# Designing a nanobody against a Flavobacteriales nitroreductase

The target is a putative NAD(P)H nitroreductase from a Flavobacteriales bacterium.

Target sequence: MRLKQVESIQWIASRRSVFPKEFEEGTVSKIEIEQLLEAAKWAPTHKSTEPWRFTVIVDPTQKELLINRQVAALFLSKGESEMVKAKADKFRFIGGKSSAVIAIVMKRDIQERLPVNEELWAVACAVQNIHLHSASMNIGGYWSTGAMTNDDSIREFLNLSEDDIHMGWFYLGRYSKTKTLAKPRMIQEDYVNWM

Starting nanobody, numbered sequentially along the chain: QVQLVESGGGLVQPGGSLRLSCAASGFTFSILGMGWYRQAPGKQRELVARFFPVDLTLYADSVKGRFTISGDNAKNTVYLQMNSLKPEDTAVYYCNAYSWPSRGSVKLVDYWGQGTQVTVSS

This is the structural model for those sequences.
């Protein structure tokens, strides 16, 4: 299949973060999630290290365990003030509204053939591919790097190796496309310098 | 209805030990965590220790190494072993539990016991 230039730009421009408050009833199926994750593997990856790893959480009991661990970790780190409890409520809301939660992980190349940043860049490209494909499938996605990303208890829950990096959570849900005002983007003169 | 039943308070000499327990009943959804706050006369209520069923614990700096919290998730019960007690540990100790009251609830709710007096005589 060949994409016309105009259709390709329109597709890319249609991708946005769909926040969990916009998520509606319905599930994102295992087959749909597999199709999204298939897009990830086509990201560019220097020396073919392919550092992206995903843990997919769809079972309601497992989501509840995740939420409870996130909140426990938050309280261990920040105490139990009313402000911190409000953050705990937010974790509960986001997880509860989401059909699926995907942990995004960079698996560090054992031989360290590349600087860490290049492997992080490759994972970010993989997540962008997932996000672009979700727009084409009318699935809402939201990449969150909240306060509990680097917490030791969360790393244990994900069974991460010492040099692996947890790059946050990708939340999935159904949503209705509505026309919303897009935030303006910079004009090219602001981010392109011709030499 | 939700109840937290505390036991184990009392009078003890400095250097002594007490063990507090708190049993929770009436919860229709799982308990996120259970623990103990204390309030001495004229002071604000402060966290002493928290047990989370995901097998994590939290202690106030003033009690680390002297107090140990443990839990029995099957019984919704937590225990606070208090060793090497000091006069400044004298306070009313309150059991506290956190829960989202139902699977659909997004607002965390605190539940409190009636308190048990711990007195460490000088």
């Amino acid at each position: 299949m060949r994409l016309k230039q105009v259709e390709s730009i329109q597709w890319i421009a249609s991708r946005r973060s769909v926040f969990p408050k916009e998520f509606e009833e319905g599930t994102v199926s295992k087959i749909e999630i597999e199709q999204l994750l298939e897009a990830a593997k086509w990201a560019p990856t220097h020396k073919s290290t392919e550092p992206w790893r995903f843990t997919v959480i769809v079972d309601p009991t497992q989501k509840e365990l995740l939420i409870n661990r996130q909140v426990a970790a938050l309280f261990l780190s920040k105490g139990e003030s009313e402000m911190v409890k409000a953050k705990a409520d937010k974790f509960r809301f986001i997880g509860g509204k989401s059909s699926a939660v995907i942990a995004i992980v960079m698996k560090r190349d054992i031989q360290e053939r590349l600087p860490v940043n290049e492997e992080l860049w490759a994972v970010a490209c993989a997540v962008q591919n997932i996000h672009l494909h979700s727009a084409s499938m009318n699935i809402g996605g939201y990449w969150s790097t909240g306060a509990m990303t680097n917490d030791d208890s969360i790393r244990e829950f994900l069974n991460l190796s010492e040099d692996d990096i947890h790059m946050g959570w990708f939340y999935l849900g159904r949503y209705s496309k509505t026309k919303t005002l897009a935030k303006p983007r910079m004009i090219q003169e602001d981010y392109v310098n011709w030499m | 209805q939700v109840q937290l039943v505390e036991s184990g308070g009392g009078l003890v000499q400095p250097g002594g030990s007490l063990r507090l327990s708190c049993a929770a009943s009436g919860f229709t959804f799982s308990i996120l965590g259970m623990g103990w706050y204390r309030q001495a006369p004229g002071k604000q209520r402060e966290l002493v220790a928290r047990f989370f069923p995901v097998d994590l614990t939290l202690y106030a700096d003033s009690v680390k190494g002297r107090f140990t919290i443990s839990g029995d998730n099957a019984k919704n019960t937590v225990y606070l072993q208090m060793n090497s007690l000091k006069p400044e540990d004298t306070a009313v100790y309150y059991c506290n539990a956190y829960s989202w009251p139902s699977r659909g609830s997004v607002k965390l709710v605190d539940y409190w016991g009636q308190g048990t007096q711990v007195t460490v005589s000088s």

All structures and binding outcomes described here are computer predictions, not measurements.

1. The first design combines Leu56→Ile in the binder's CDR2 with Ser105→Ala in CDR3. Leu56 lies against target Leu76 and Ser153, and the backbone of Ser105 hydrogen-bonds to target Arg92. The variant's predicted hold on the target is stronger, so it becomes the parent, the best design so far. Ile56 also reaches target Ala72, and Ala105 keeps the backbone bond. Binder Trp100 gains a hydrogen bond to target Asn68, and binder Val106 meets target Asp89. Branched isoleucine may fit the nonpolar patch better, though either mutation could be responsible.

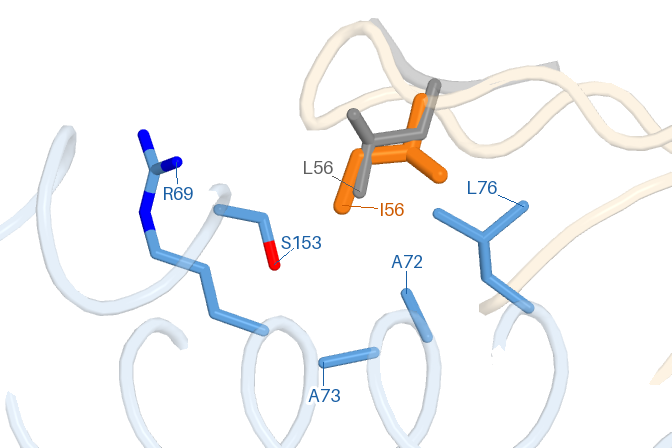
Leu56→Ile beside target Ala72, Leu76 and Ser153, with the old side chain gray, the new one orange and target residues blue. Here and below, any dashes link polar atoms that lie close in one sampled model; a bond that most other predictions lack is treated as absent in the text.

2. Tyr98→Arg and Trp100→Asp both alter CDR3. Tyr98 contacts target Phe75, Glu80 and Lys85, hydrogen-bonding to Glu80, while Trp100 bonds to target Asn68 and rests on Arg92. Predicted affinity decreases sharply, and the parent stays. The variant cannot be placed reliably on the target, so its contacts are unknown. Exchanging two aromatic rings for charges plausibly removes much of the loop's packing surface.

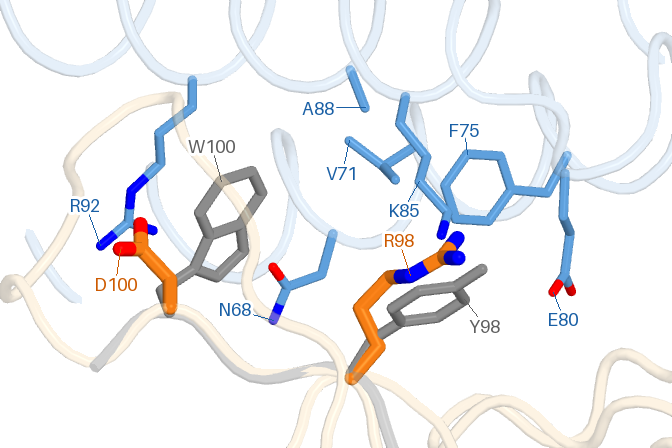
Tyr98→Arg and Trp100→Asp, laid onto the parent's pose, with target Asn68, Phe75, Glu80, Lys85 and Arg92.

3. Leu32→Glu in CDR1 comes with Arg103→His in CDR3. Leu32 sits against target Asn68 and Val71, and the Arg103 backbone bonds to target Arg92. This variant is modelled as a severely compromised binder and is dropped. Glu32 makes a backbone hydrogen bond to Asn68 but brings negative charge near target Glu64, and His103 has no lasting contact. The pose shifts, parting binder Phe29 from Glu64 and binder Tyr98 from target Glu80. Charge repulsion is a likely contributor, although the histidine may share the blame.

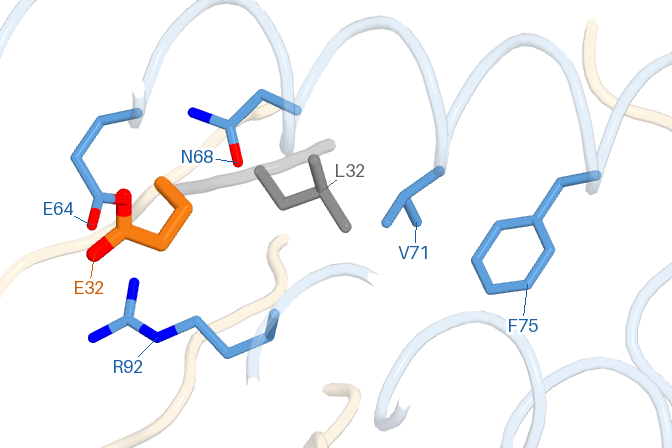
Leu32→Glu with target Glu64, Asn68 and Val71.

4. Asp55→Gly changes a CDR2 residue with no steady target contact, and Asp110→Glu lengthens a CDR3 residue that forms a salt bridge with target Lys85. The predicted complex is tighter, and both mutations enter the parent. Glu110 keeps the bridge despite lying near the like-charged target Glu82. Gly55 makes no lasting contact either, but its neighbor Val54 now meets target Asn68. Glycine may let the loop settle, or glutamate may reach the lysine more comfortably; this design cannot separate the two.

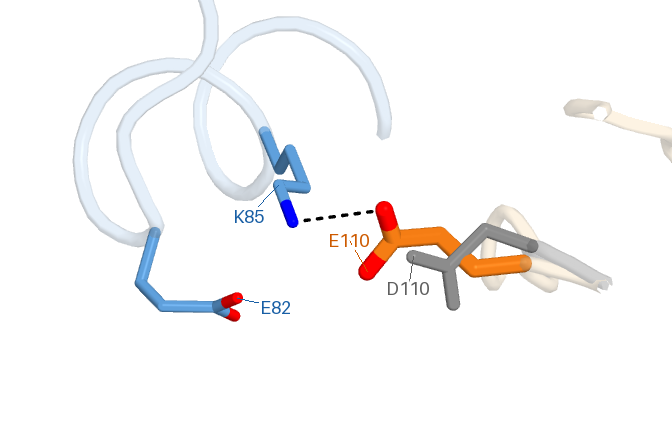
Asp110→Glu with target Glu82 and Lys85.

5. Phe52→Leu and Leu58→Phe exchange side chains within CDR2. Phe52 covers target Ala72 and Phe75, and Leu58 touches target Phe75 and Leu76. The binding prediction is a large loss, so the parent is kept. Leu52 retains only Ala72, and Phe58 finds no stable partner. Binder Leu47 loses target Glu80, and binder Val54 loses target Asn68 and its backbone bond to Arg69. Both new residues are hydrophobic, so this patch appears to select for shape as well.

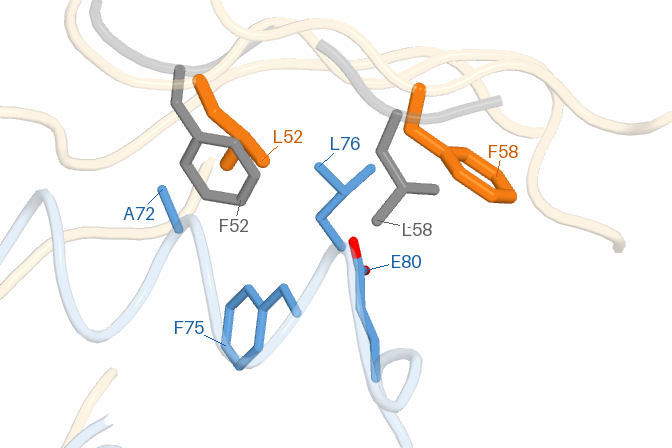
Phe52→Leu and Leu58→Phe with target Ala72, Phe75 and Leu76.

6. Arg103→Gln and Lys107→Arg lie in CDR3, where Arg103 bonds through its backbone to target Arg92 and Lys107 forms a salt bridge with target Asp89. The binder's computed hold is essentially unchanged, and neither mutation is kept. Gln103 preserves the backbone bond, which evidently does not require arginine. Arg107 only grazes Asp89, suggesting that this bridge contributes little.

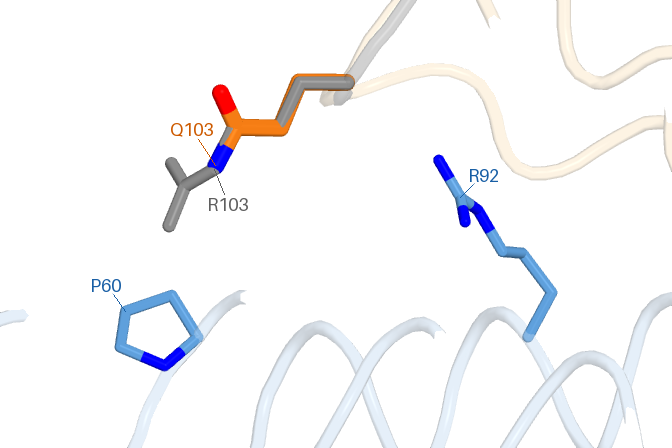
Arg103→Gln with target Pro60 and Arg92.

7. Ile56→Thr in CDR2 is paired with Tyr98→Leu in CDR3. Ile56 contacts target Ala72, Leu76 and Ser153, while Tyr98 spans target Phe75, Glu80 and Lys85. Predicted affinity is roughly maintained, and the parent stands. Thr56 merely brushes Ala72 and Leu76, and Leu98 keeps only Phe75, giving up the hydrogen bond to Glu80. The thinner contacts do not explain the even result, but tyrosine appears dispensable here.

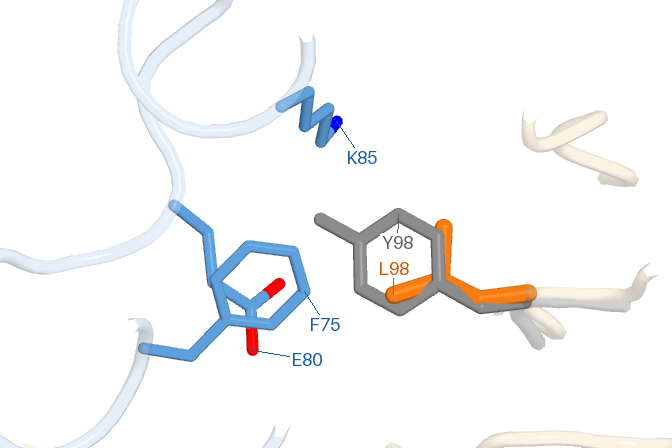
Tyr98→Leu with target Phe75, Glu80 and Lys85.

8. The next design introduces Tyr98→Gln and Glu110→Tyr in CDR3. In the parent, Tyr98 touches target Phe75, Glu80 and Lys85, and Glu110 pairs with Lys85 close to target Glu82. The variant is modelled as about equivalent to the parent and is not carried forward. Gln98 and Tyr110 both hydrogen-bond to Glu80, and the new ring lies against Lys85. Tyr110 may take over part of the old tyrosine's role, offsetting the lost salt bridge.

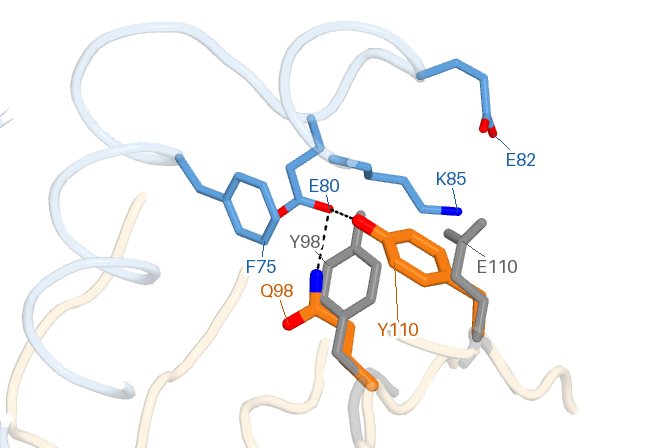
Tyr98→Gln and Glu110→Tyr with target Phe75, Glu80, Glu82 and Lys85.

9. Arg50→Ser changes a CDR2 residue that forms a salt bridge with target Glu80. The predicted complex is weaker, so arginine stays. Ser50 still hydrogen-bonds to Glu80, but a short neutral side chain cannot balance the carboxylate's charge. Because this mutation is made alone, it is good evidence that the ion pair matters.

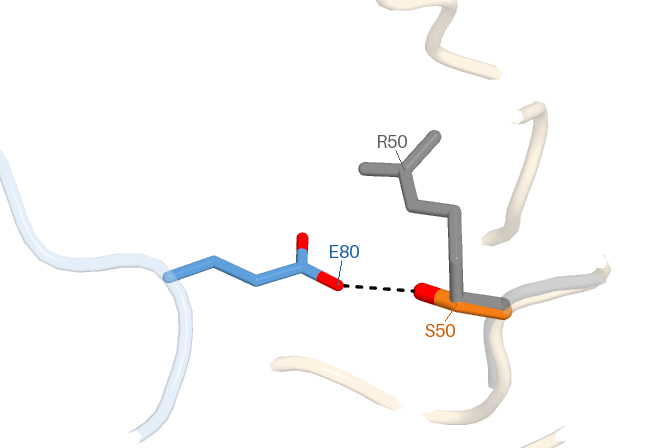
Arg50→Ser with target Glu80.

10. Leu32→Pro replaces the CDR1 residue lying against target Asn68 and Val71. The binding prediction shows no real change, and leucine is retained. Pro32 touches Asn68 but loses Val71. Together with design 3, this suggests that the position tolerates a smaller nonpolar residue more readily than an acid.

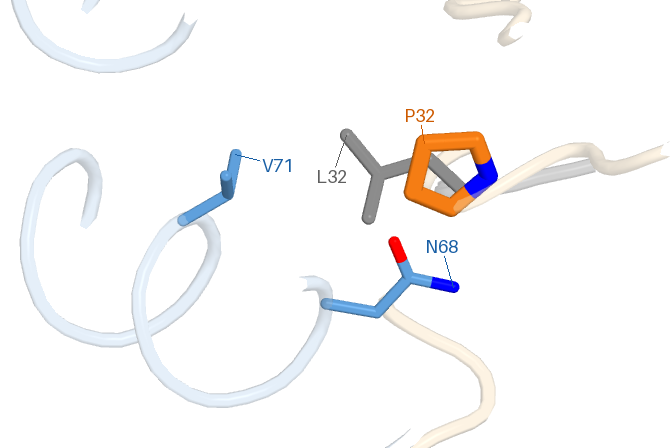
Leu32→Pro with target Asn68 and Val71.

11. Val106→Pro alters a CDR3 residue that rests on target Phe93. The binder's predicted hold is much the same, leaving the parent in place. Pro106 only skims target Asp89. Binder Lys107 loses its bridge to Asp89 and binder Phe29 leaves target Glu64, but binder Ser30 now bonds to Glu64 and binder Trp100 gains target Val71 and Ala88. These gains and losses may cancel.

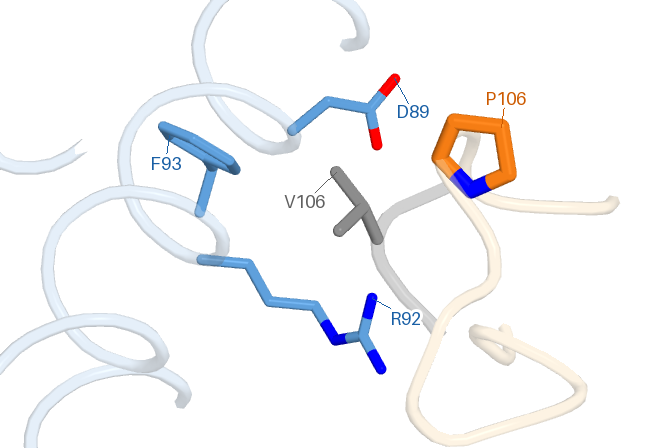
Val106→Pro with target Asp89, Arg92 and Phe93.

12. Leu58→Ile moves the branch point of the CDR2 side chain that touches target Phe75 and Leu76. Predicted affinity increases relative to the parent, and the mutation is carried forward. Ile58 has the same partners, so the contacts alone do not explain the gain. Its shape may fit them more closely, or its β-branching may steady the strand.

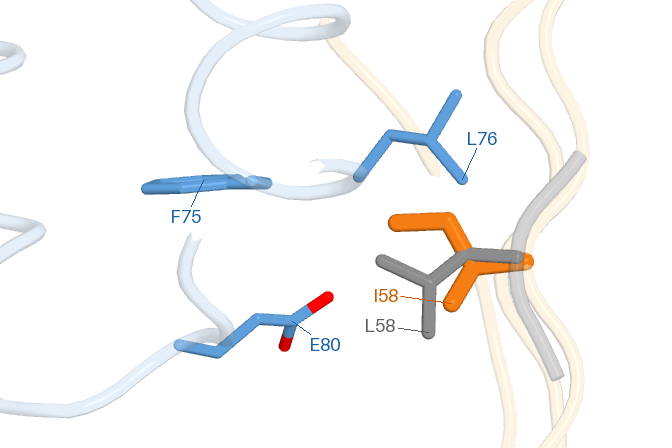
Leu58→Ile with target Phe75, Leu76 and Glu80.

13. Ile56→Tyr enlarges a CDR2 residue that now sits against target Ala72, Ala73 and Leu76. The variant is modelled as a poorer binder and is set aside. Tyr56 touches Ala72, Leu76 and target Ser153 but loses Ala73. As in design 5, binder Leu47 leaves target Glu80 and binder Val54 leaves target Asn68 and Arg69. Since leucine, isoleucine and threonine are all accommodated, the ring is probably too bulky for CDR2 to seat closely.

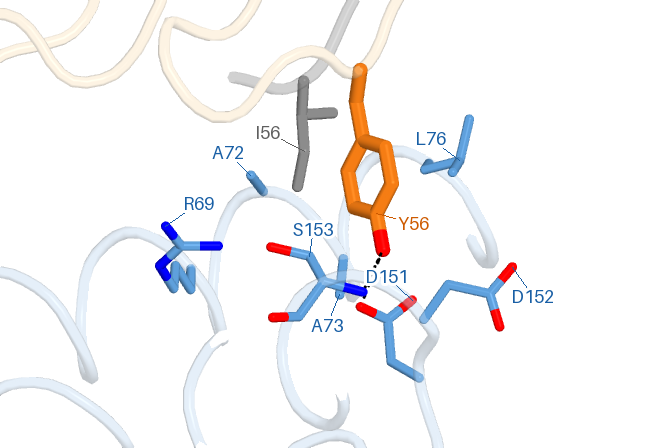
Ile56→Tyr with target Arg69, Ala72, Ala73, Leu76 and Ser153.

14. Trp100→Glu replaces the CDR3 residue that hydrogen-bonds to target Asn68 and leans on Arg92. The computed complex is weaker, and tryptophan is kept. Glu100 forms a salt bridge with Arg92 but sits near target Glu64 and loses Asn68. Binder Ser102 and Arg103 lose their backbone bonds to Arg92, and binder Lys107 its bridge to target Asp89, although binder Val106 and Leu108 make new contacts with Arg92. An ion pair apparently cannot replace the ring's packing and support of the loop, consistent with design 2.

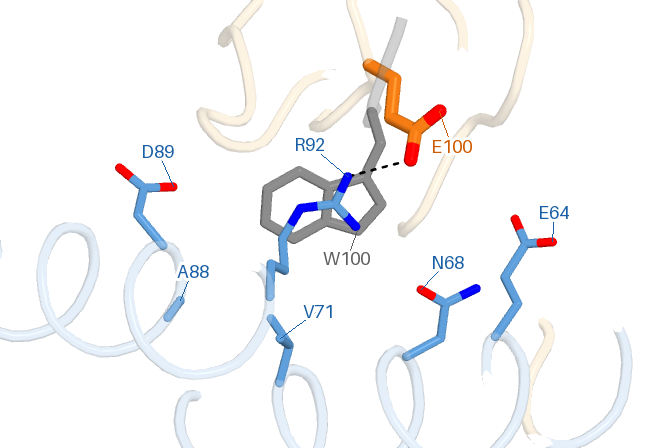
Trp100→Glu with target Glu64, Asn68, Asp89 and Arg92.

15. Phe29→Asn changes a CDR1 residue that lies against target Glu64. The binding prediction is about level, so the parent remains. Asn29 makes only glancing contact with Glu64 and target Arg92. A phenyl ring gains little from an acidic neighbor, which may be why it is easily spared.

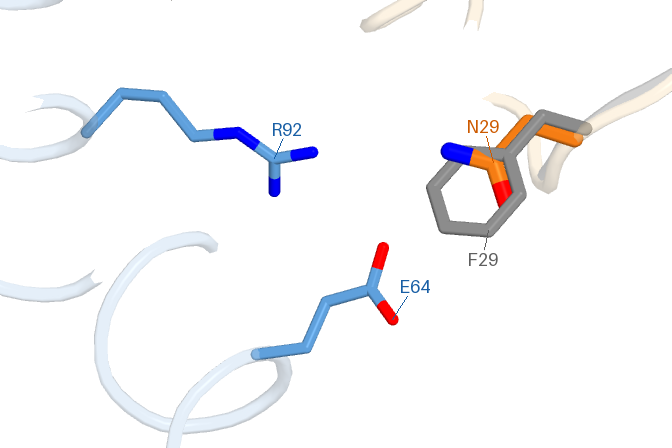
Phe29→Asn with target Glu64 and Arg92.

16. Ala105→Tyr and Glu110→Tyr add two rings to CDR3. The Ala105 backbone bonds to target Arg92, and Glu110 pairs with target Lys85 near Glu82. The binder's predicted hold is far weaker, and both mutations are discarded. Tyr105 keeps the backbone bond, while Tyr110 touches Lys85 without a salt bridge. Binder Val106 gains Arg92, but binder Leu47 loses target Glu80 and binder Lys107 its bridge to target Asp89. Tyr110 is tolerated in design 8, which casts suspicion on bulk at 105. There, however, it accompanies Gln98 and bonds to Glu80, so the cause remains uncertain.

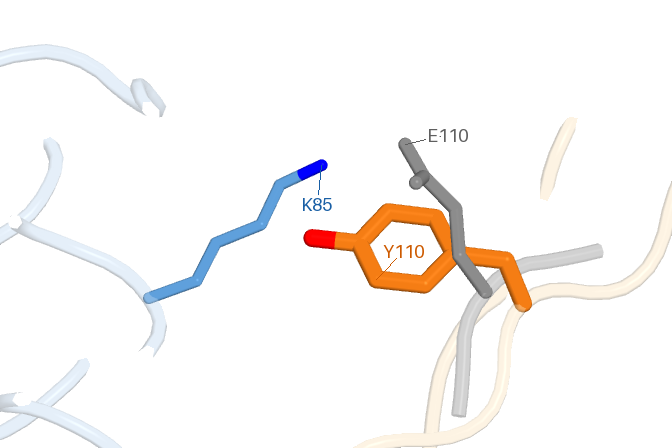
Glu110→Tyr with target Lys85.

The best design overall is design 12, carrying Asp55→Gly, Leu56→Ile, Leu58→Ile, Ser105→Ala and Asp110→Glu. It is predicted to bind far better than the starting nanobody, with a confidently modelled interface.

Final sequence: QVQLVESGGGLVQPGGSLRLSCAASGFTFSILGMGWYRQAPGKQRELVARFFPVGITIYADSVKGRFTISGDNAKNTVYLQMNSLKPEDTAVYYCNAYSWPSRGAVKLVEYWGQGTQVTVSS

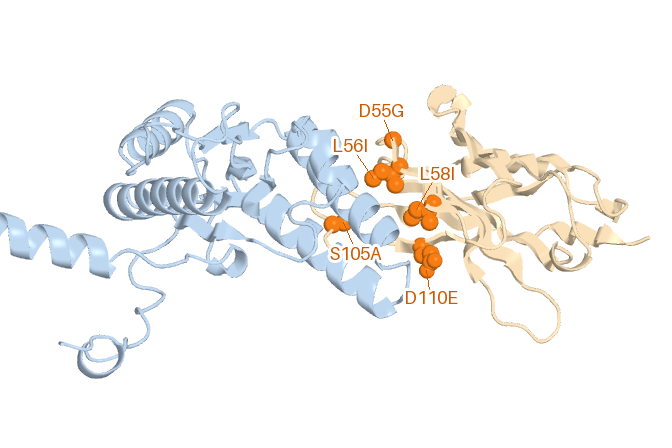
The final complex, with the target pale blue, the binder pale orange and side chains that differ from the start as orange spheres.

For this target, the predictions favor close nonpolar packing on the helical patch of Ala72, Ala73, Phe75 and Leu76, supplied by binder Phe52 and isoleucines at 56 and 58. They favor a positive partner for target Glu80 in binder Arg50, supported by framework Tyr37 and Leu47. In CDR3 they favor tryptophan at 100, between target Asn68 and Arg92, and a loop whose backbone bonds to Arg92 and Asp89. Binder Gly55, Ala105 and Glu110, the last paired with target Lys85, belong to the preferred combination, though none is tested alone.

Binder positions 29, 98, 103, 106 and 107 each tolerate some substitutions, as does 32 with proline. The predictions argue against a bulky ring at 56, loss of the charge at 50 and an acid at 100. With less certainty, because they come only in pairs, they also discourage an acid at 32 near target Glu64, the exchange of side chains at 52 and 58, and tyrosine at 105.